The target was a response regulator transcription factor from Gammaproteobacteria, possibly a single domain of it.

Target sequence: MNRILVVEDDPEISEPLLRLLEANNFQVLHCFSGEQVFPAIAQFKPSLILLDIVLPVIDGLQICQDVRLNSDIPIIIMSAKASYSDRLDGFKMGADDFVCKPFSMSELVLRINSVMKRSKSRIS

Starting binder sequence: MSDKEFLEEILRLAEAIGKISKEEFIRKVKEILKNAKLEKRAAREIESLALYFAKSPRFKKYFIRLVRRYIKRLQ

This is the structural model for those sequences.
């Protein structure tokens, strides 16, 4: 039901994040790189995507745009780059929210729930 | 043919996609995957992303990178 796709290449970030999300009763699937994202969407059918902008080879902002062109799955961008311009670029590409690294897990869970609630209202 | 050679053939098909129909591209990818002895996950991922690529050229680099990643794993 609450299926989260995590797109993050750094295991020092992804491993504790996956554990914390699972502890908060989310089902999670992890992608290390952008080329895994679309097959993962097809198989896992996530309710939300947590997407790191800084990924090898394929730009995370481009991934965000491509997901949005093909689906309404909510996207939260995670980034160490938190300038006004960086946040604006994320929203222009179709992101629903933006969190700065490092982030508190309680904040992240609140943002996930808020974004998913808005998405559910749009569908119904 | 080795699994590596099968995957390299898929890369060659990706460069030819504008010269063949979407349906022919998908059929040939599926045929190659049937003859290869890849892990089920690899075959599913490649086929899934081939469908995206057939619908839009914007997915070409995703497809190429995925296939190349699996070629590297065979080495």
């Amino acid at each position: 039901m609450n299926r989260i796709l995590v797109v993050e290449d750094d295991p020092e970030i992804s491993e504790p994040l996956l554990r914390l999300l699972e502890a908060n009763n989310f089902q999670v699937l992890h992608c290390f790189s952008g080329e895994q994202v679309f097959p993962a969407i097809a198989q896992f059918k996530p309710s939300l995507i947590l997407l790191d902008i800084v990924l090898p080879v394929i730009d995370g902002l481009q991934i965000c745009q491509d997901v949005r062109l093909n689906s309404d799955i909510p996207i939260i961008i995670m980034s160490a780059k938190a300038s006004y311009s960086d946040r604006l670029d994320g929203f222009k590409m179709g992101a629903d929210d933006f969190v700065c690294k490092p982030f508190s897990m309680s904040e992240l869970v609140l943002r996930i729930n808020s974004v998913m609630k808005r998405s559910k209202s749009r569908i119904s | 043919m080795s699994d590596k050679e099968f995957l390299e053939e898929i890369l060659r098909l990706a460069e030819a996609i504008g010269k063949i129909s979407k349906e022919e591209f998908i059929r040939k990818v599926k045929e190659i995957l049937k003859n290869a002895k890849l892990e089920k996950r690899a075959a599913r991922e490649i086929e899934s992303l081939a469908l995206y690529f057939a619908k839009s050229p914007r997915f070409k680099k995703y497809f190429i990178r995925l296939v190349r990643r699996y070629i590297k794993r065979l080495q």

All structures and outcomes here are a structural model's predictions, plausible but never checked by measurement.

The binder mutations Arg44Leu and Leu66Glu gave a far poorer predicted binder than the starting design, with no reliable pose. Arg44 had only grazed the target's Gln43, while Leu66 had rested against its Glu35. Placing one carboxylate beside another may have caused repulsion, though the mutations were not tested separately.

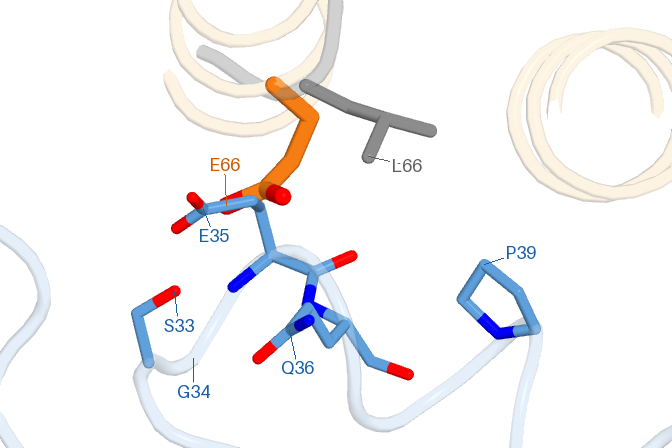
Leu66Glu is laid onto the earlier pose near target Glu35, Gln36 and Pro39, with the old side chain gray, the new one orange and target residues blue. Here and below, any dashes link polar atoms that lie close in one sampled model; the text follows the consensus of the predictions, so the two can differ.

Ser48Tyr with Arg69Asn was far inferior by the score, and the model could not place it confidently. Ser48 had sat against the target's Pro39, where a tyrosine ring may not fit. Asparagine also lacked the charge behind Arg69's salt bridge to target Glu35.

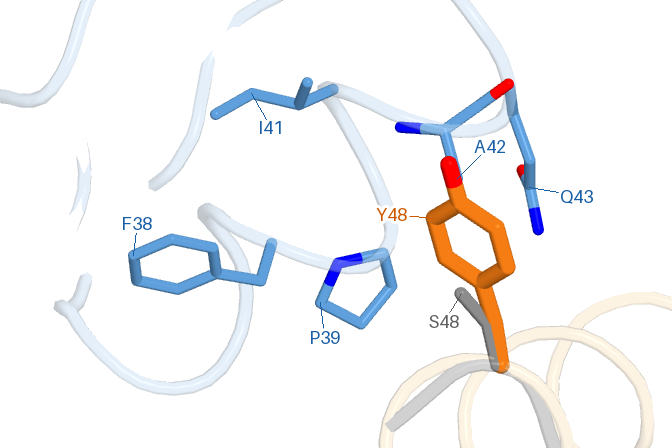
Ser48Tyr is overlaid on the earlier pose beside target Pro39, Ala42 and Gln43.

Arg58Lys, in a binder loop, was expected to hurt. Lysine kept the salt bridge to the target's Asp66, and binder Arg41 and Arg69 gained hydrogen bonds to the target's His30 backbone and Ser33, respectively. The contacts did not explain the decline.

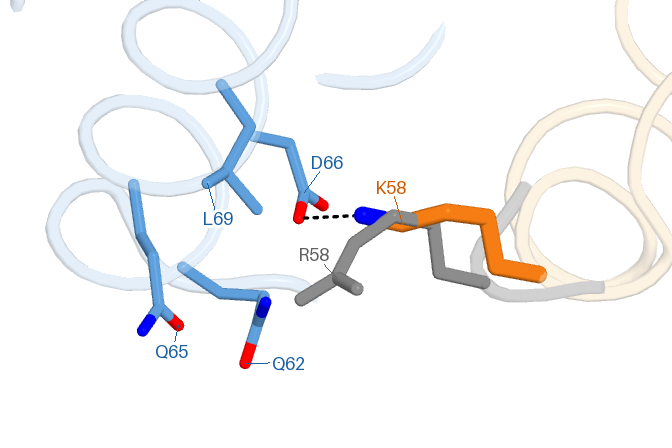
Arg58Lys is shown with target Gln65, Asp66 and Leu69.

Arg69Glu was predicted to bind more weakly, and its pose was uncertain. Arg69, on the binder's fourth helix, had paired with the target's Glu35 and leaned on Gln36. Reversing the charge probably turned attraction into repulsion.

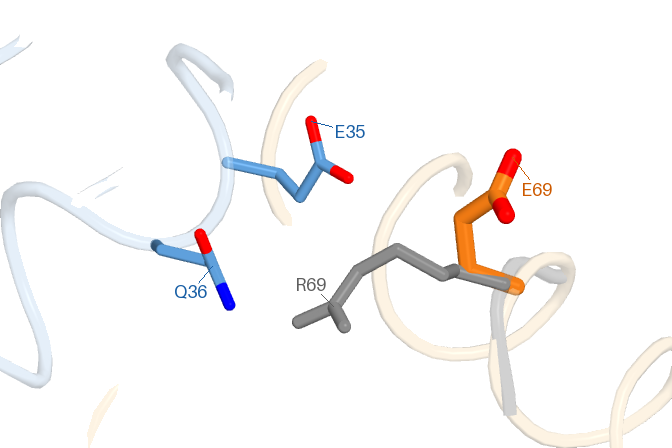
Arg69Glu is shown with target Glu35 and Gln36.

Arg65Asn with Arg69Gln was about level with the incumbent by the score. Both salt bridges to the target's Glu35 became hydrogen bonds. Asn65 still touched target Val57 but lost Ile58, while Gln69 packed against target Phe32 and hydrogen-bonded to Ser33. Neutral donors apparently could stand in for the two charges, but the starting design remained the incumbent.

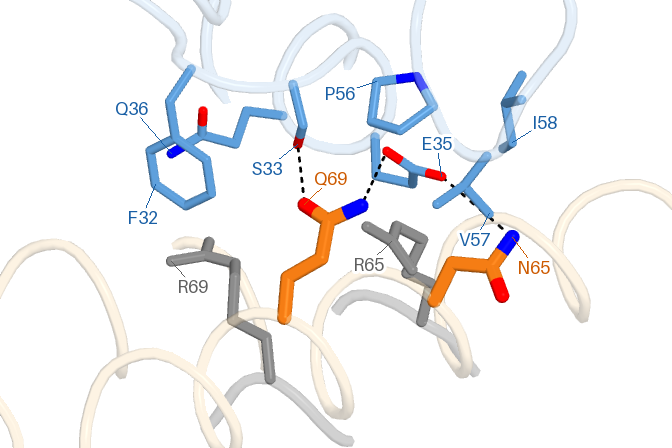
Arg65Asn and Arg69Gln appear among target Phe32, Ser33, Glu35, Val57 and Ile58.

Arg44Tyr with Phe59Ser was expected to be a much weaker binder, and no dependable pose emerged. Phe59 had reached from the binder's loop to the target's Phe38, Asp66 and Asn70. Small, polar serine probably could not replace that packing, although the new ring at position 44 may also have mattered.

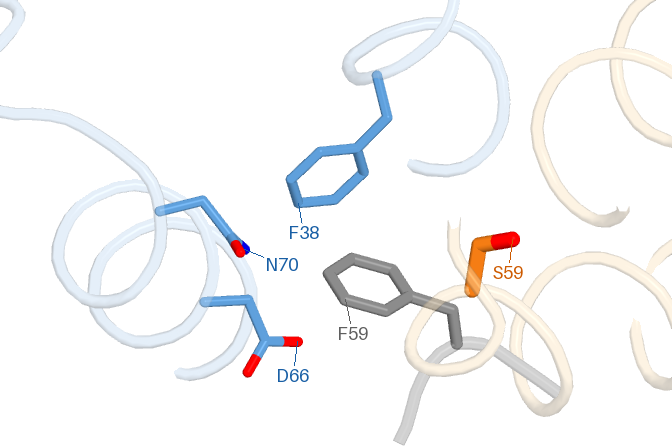
Phe59Ser is shown with target Phe38, Asp66 and Asn70.

Arg58Ala with Tyr62Arg was predicted to bind far more weakly, with its placement unresolved. Tyr62, on the fourth helix, had nestled among the target's Gly34, Phe38, Ile58, Ile63 and Asp66, hydrogen-bonding to the aspartate. Arginine seemed ill suited to this largely nonpolar site, and Ala58 could not form a salt bridge to Asp66.

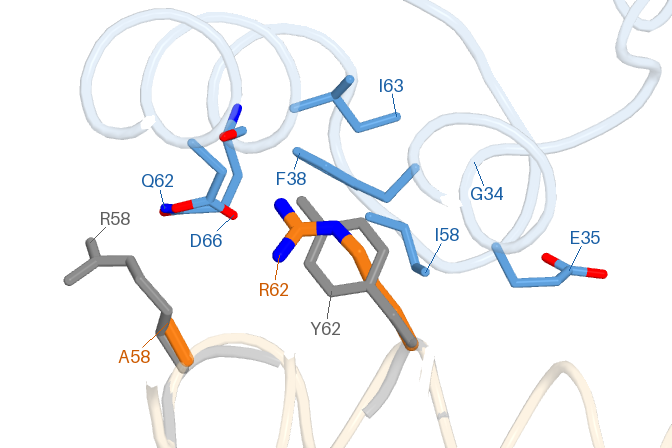
Tyr62Arg and Arg58Ala are laid onto the earlier pose by target Phe38, Ile58, Ile63 and Asp66.

Ser48Ala with Tyr52Ile was inferior by the score and lacked a trustworthy pose. On the binder's third helix, Ser48 had touched the target's Pro39 and Tyr52 its Phe38. The shorter, branched isoleucine may have failed to replace the aromatic contact.

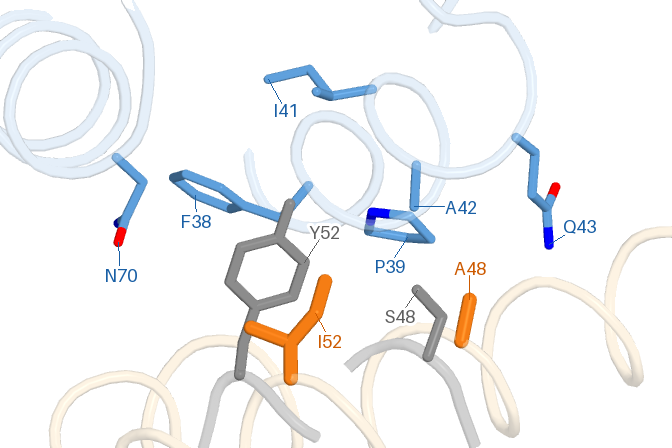
Tyr52Ile and Ser48Ala appear with target Phe38, Pro39 and Ala42.

Leu49Tyr made a much poorer predicted binder, which the model could not position with confidence. Leu49 had packed against the target's Pro39, and a large, rigid ring probably crowded that spot.

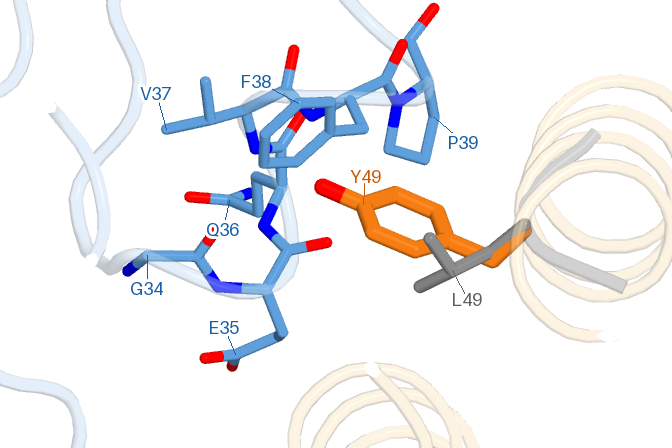
Leu49Tyr is overlaid on the earlier pose near target Glu35, Phe38 and Pro39.

Glu45Gln with Arg69Met was expected to be a weaker binder, and its pose was in doubt. Glu45 had lain against the target's Pro39, and glutamine is similar in shape. Methionine offers target Glu35 neither a charge nor a hydrogen-bond donor, making it the likelier cause.

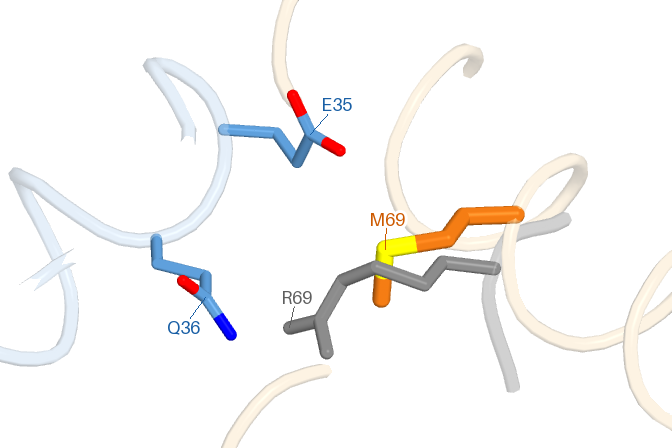
Arg69Met is shown with target Glu35 and Gln36.

Arg65Ala was expected to help and became the incumbent. Alanine still touched the target's Glu35 but gave up the salt bridge and the packing on Val57 and Ile58, while binder Arg69 gained a hydrogen bond to target Ser33. These contacts hardly explained the gain, though alanine's preference for helices may have contributed.

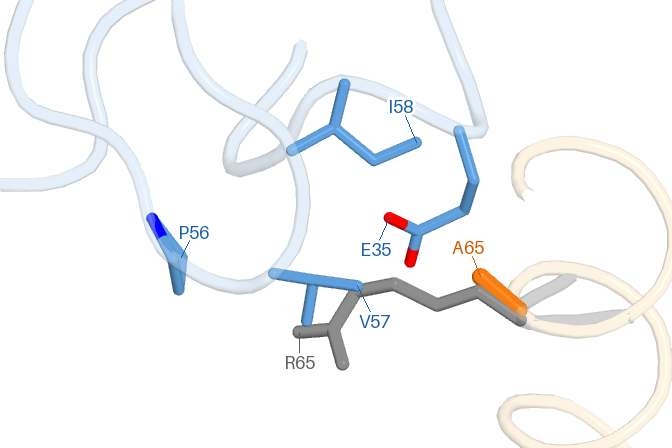
Arg65Ala is shown with target Glu35, Val57 and Ile58.

Arg44Lys with Glu45Tyr was a poorer predicted binder than the new incumbent. The pose changed, bringing Lys44 against the target's Glu35. Tyr45, no longer at target Pro39, packed on Gly34, Glu35, Phe38, Ile58 and Ile63 and hydrogen-bonded to Asp66. This was essentially binder Tyr62's site, suggesting that the two tyrosines competed for it.

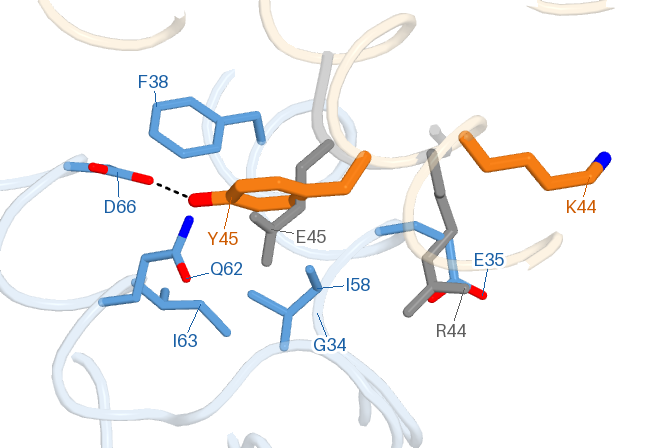
Glu45Tyr and Arg44Lys appear near target Glu35, Phe38, Ile58 and Asp66, with the old binder laid onto the new pose.

Glu45Asp with Tyr62Ala was expected to hurt badly, and no reliable pose was found. Alanine could supply neither Tyr62's broad packing nor its hydrogen bond to the target's Asp66. The shorter Asp45 may also have reached target Pro39 less well.

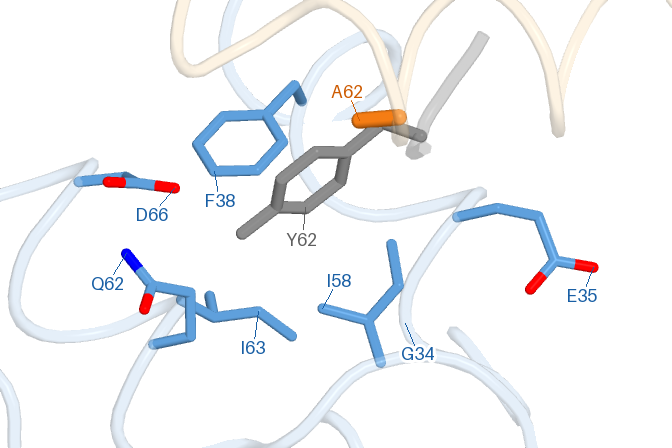
Tyr62Ala is shown with target Gly34, Phe38, Ile58, Ile63 and Asp66.

Phe59Leu with Ala65Val was predicted to bind more tightly, and both mutations were carried forward. Phe59 had touched only the target's Phe38 in the incumbent, whereas Leu59 also met Asp66. Val65 kept target Glu35 and regained Val57. Elsewhere, binder Arg58 added a hydrogen bond to target Gln65, Tyr62 and Arg69 packed on Glu35, and Ser48 eased away from Pro39. Medium-sized aliphatic side chains seemed to fit well, though neither mutation could be credited alone.

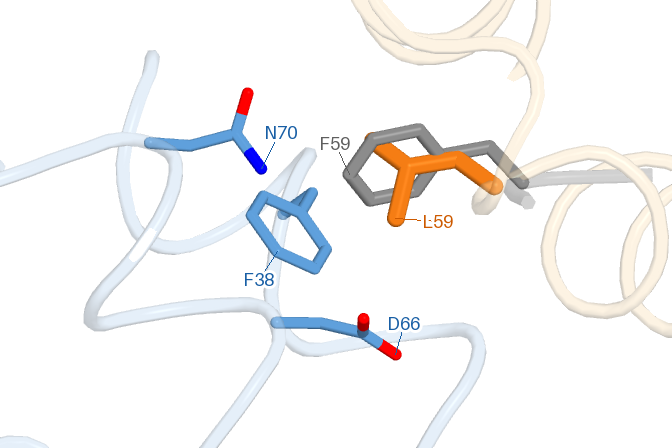
Phe59Leu is shown with target Phe38, Asp66 and Asn70.

Leu49Ala with Tyr62Ala was far inferior to that incumbent by the score, with no settled pose. The pair trimmed away the side chains that had met the target's Pro39 and filled the site between Phe38 and Ile58, probably leaving too little nonpolar surface.

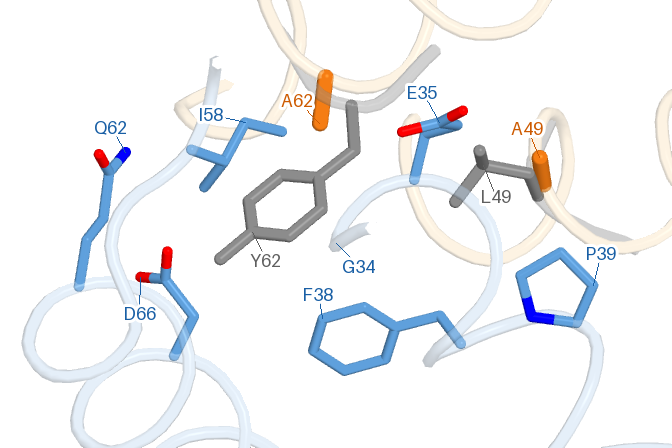
Tyr62Ala and Leu49Ala are laid onto the earlier pose by target Phe38, Pro39, Ile58 and Asp66.

Leu49Met was expected to make little difference and was not kept. Flexible methionine held the target's Pro39 and also reached Phe38. Binder Arg58 lost its hydrogen bond to target Gln65 and Tyr62 its contact with Glu35, perhaps offsetting the gain.

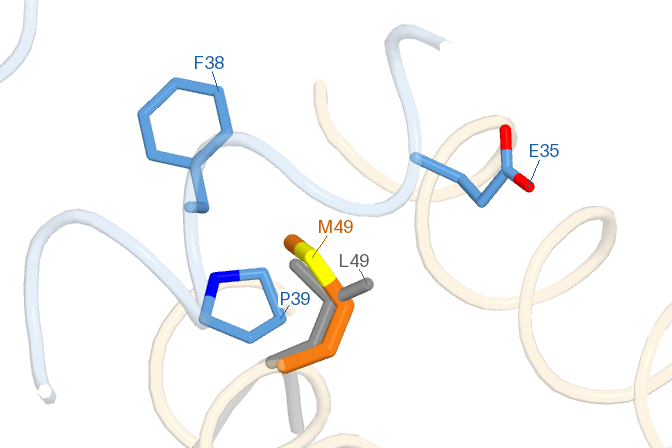
Leu49Met is shown with target Glu35, Phe38 and Pro39.

Glu45Asp with Arg58Phe was predicted to bind much more weakly, and the model could not seat it reliably. Arg58 had formed a salt bridge with the target's Asp66, hydrogen-bonded to Gln65 and rested on Leu69. Phenylalanine could make neither polar interaction, though shortening Glu45 beside target Pro39 may have shared the blame.

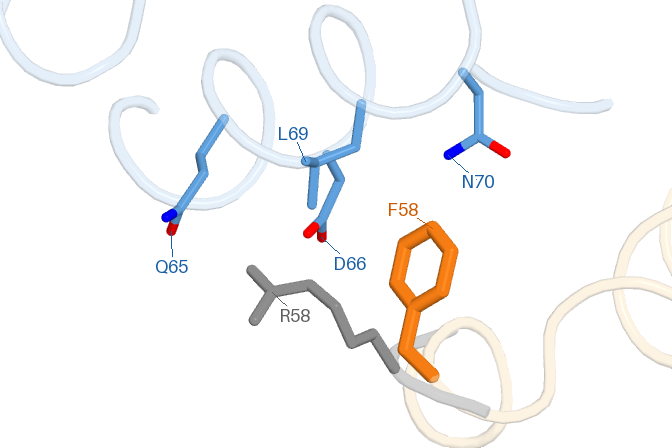
Arg58Phe is shown with target Gln65, Asp66 and Leu69.

Ser48Ala with Leu49Met was superior by the score and became the incumbent. Met49 again spanned the target's Phe38 and Pro39, while Ala48, like the serine, only brushed Pro39 and Ala42. Binder Tyr62 and Arg69 lost their packing on target Glu35. Since Leu49Met alone had been neutral, Ser48Ala appeared to help, by itself or in combination. The contacts did not show why, but alanine may have steadied the third helix.

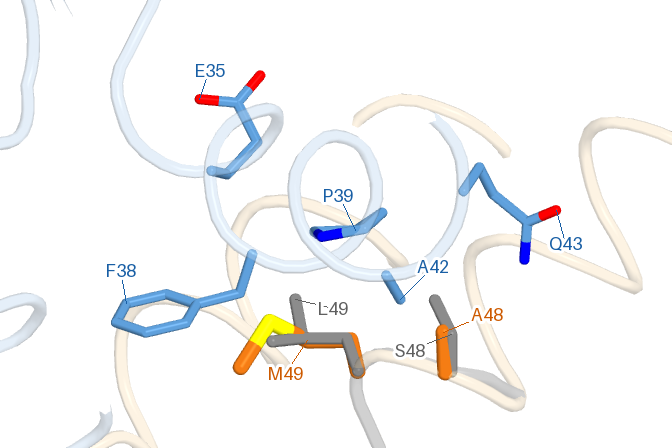
Leu49Met and Ser48Ala appear with target Phe38, Pro39 and Ala42.

This design was the best overall. Carrying Ser48Ala, Leu49Met, Phe59Leu and Arg65Val, it was expected to be a far stronger binder than the starting design, and its interface was modelled with confidence.

Final binder sequence: MSDKEFLEEILRLAEAIGKISKEEFIRKVKEILKNAKLEKRAAREIEAMALYFAKSPRLKKYFIVLVRRYIKRLQ

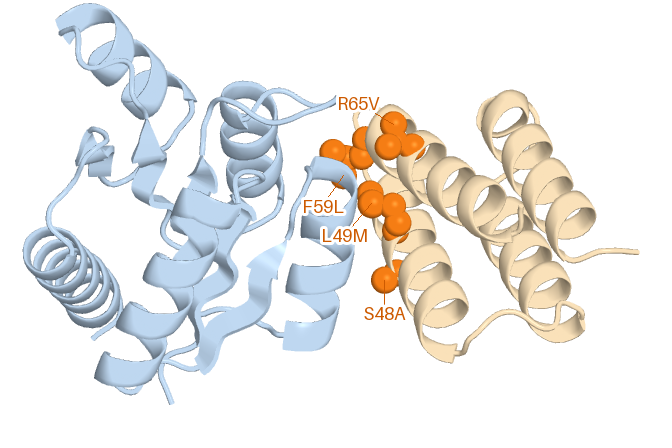
The whole final complex has the target in pale blue, the binder in pale orange and the side chains that differ from the start as orange spheres.

The predictions favored a binder that covered the target's Phe38 and Pro39 with nonpolar side chains and gave its nearby acids polar partners. Binder Tyr62 appeared central, packing among target Gly34, Phe38, Ile58 and Ile63 and hydrogen-bonding to Asp66. Every design that replaced it fell sharply, though each carried a second mutation. Around it, the model favored Tyr52, leucine at 59, leucine or methionine at 49, and alanine at 48.

At the edges, the preferred partners were binder Arg58 for target Asp66, where even lysine fell short, and binder Arg69 for target Glu35 and Ser33, with glutamine tolerated alongside Asn65. Position 65 needed no charge, and alanine or valine suited it. The predictions argued against acids facing target Glu35, tyrosines at the binder positions beside target Pro39, and shrinking binder positions 59 or 62 to serine or alanine, although most of that evidence came from paired mutations.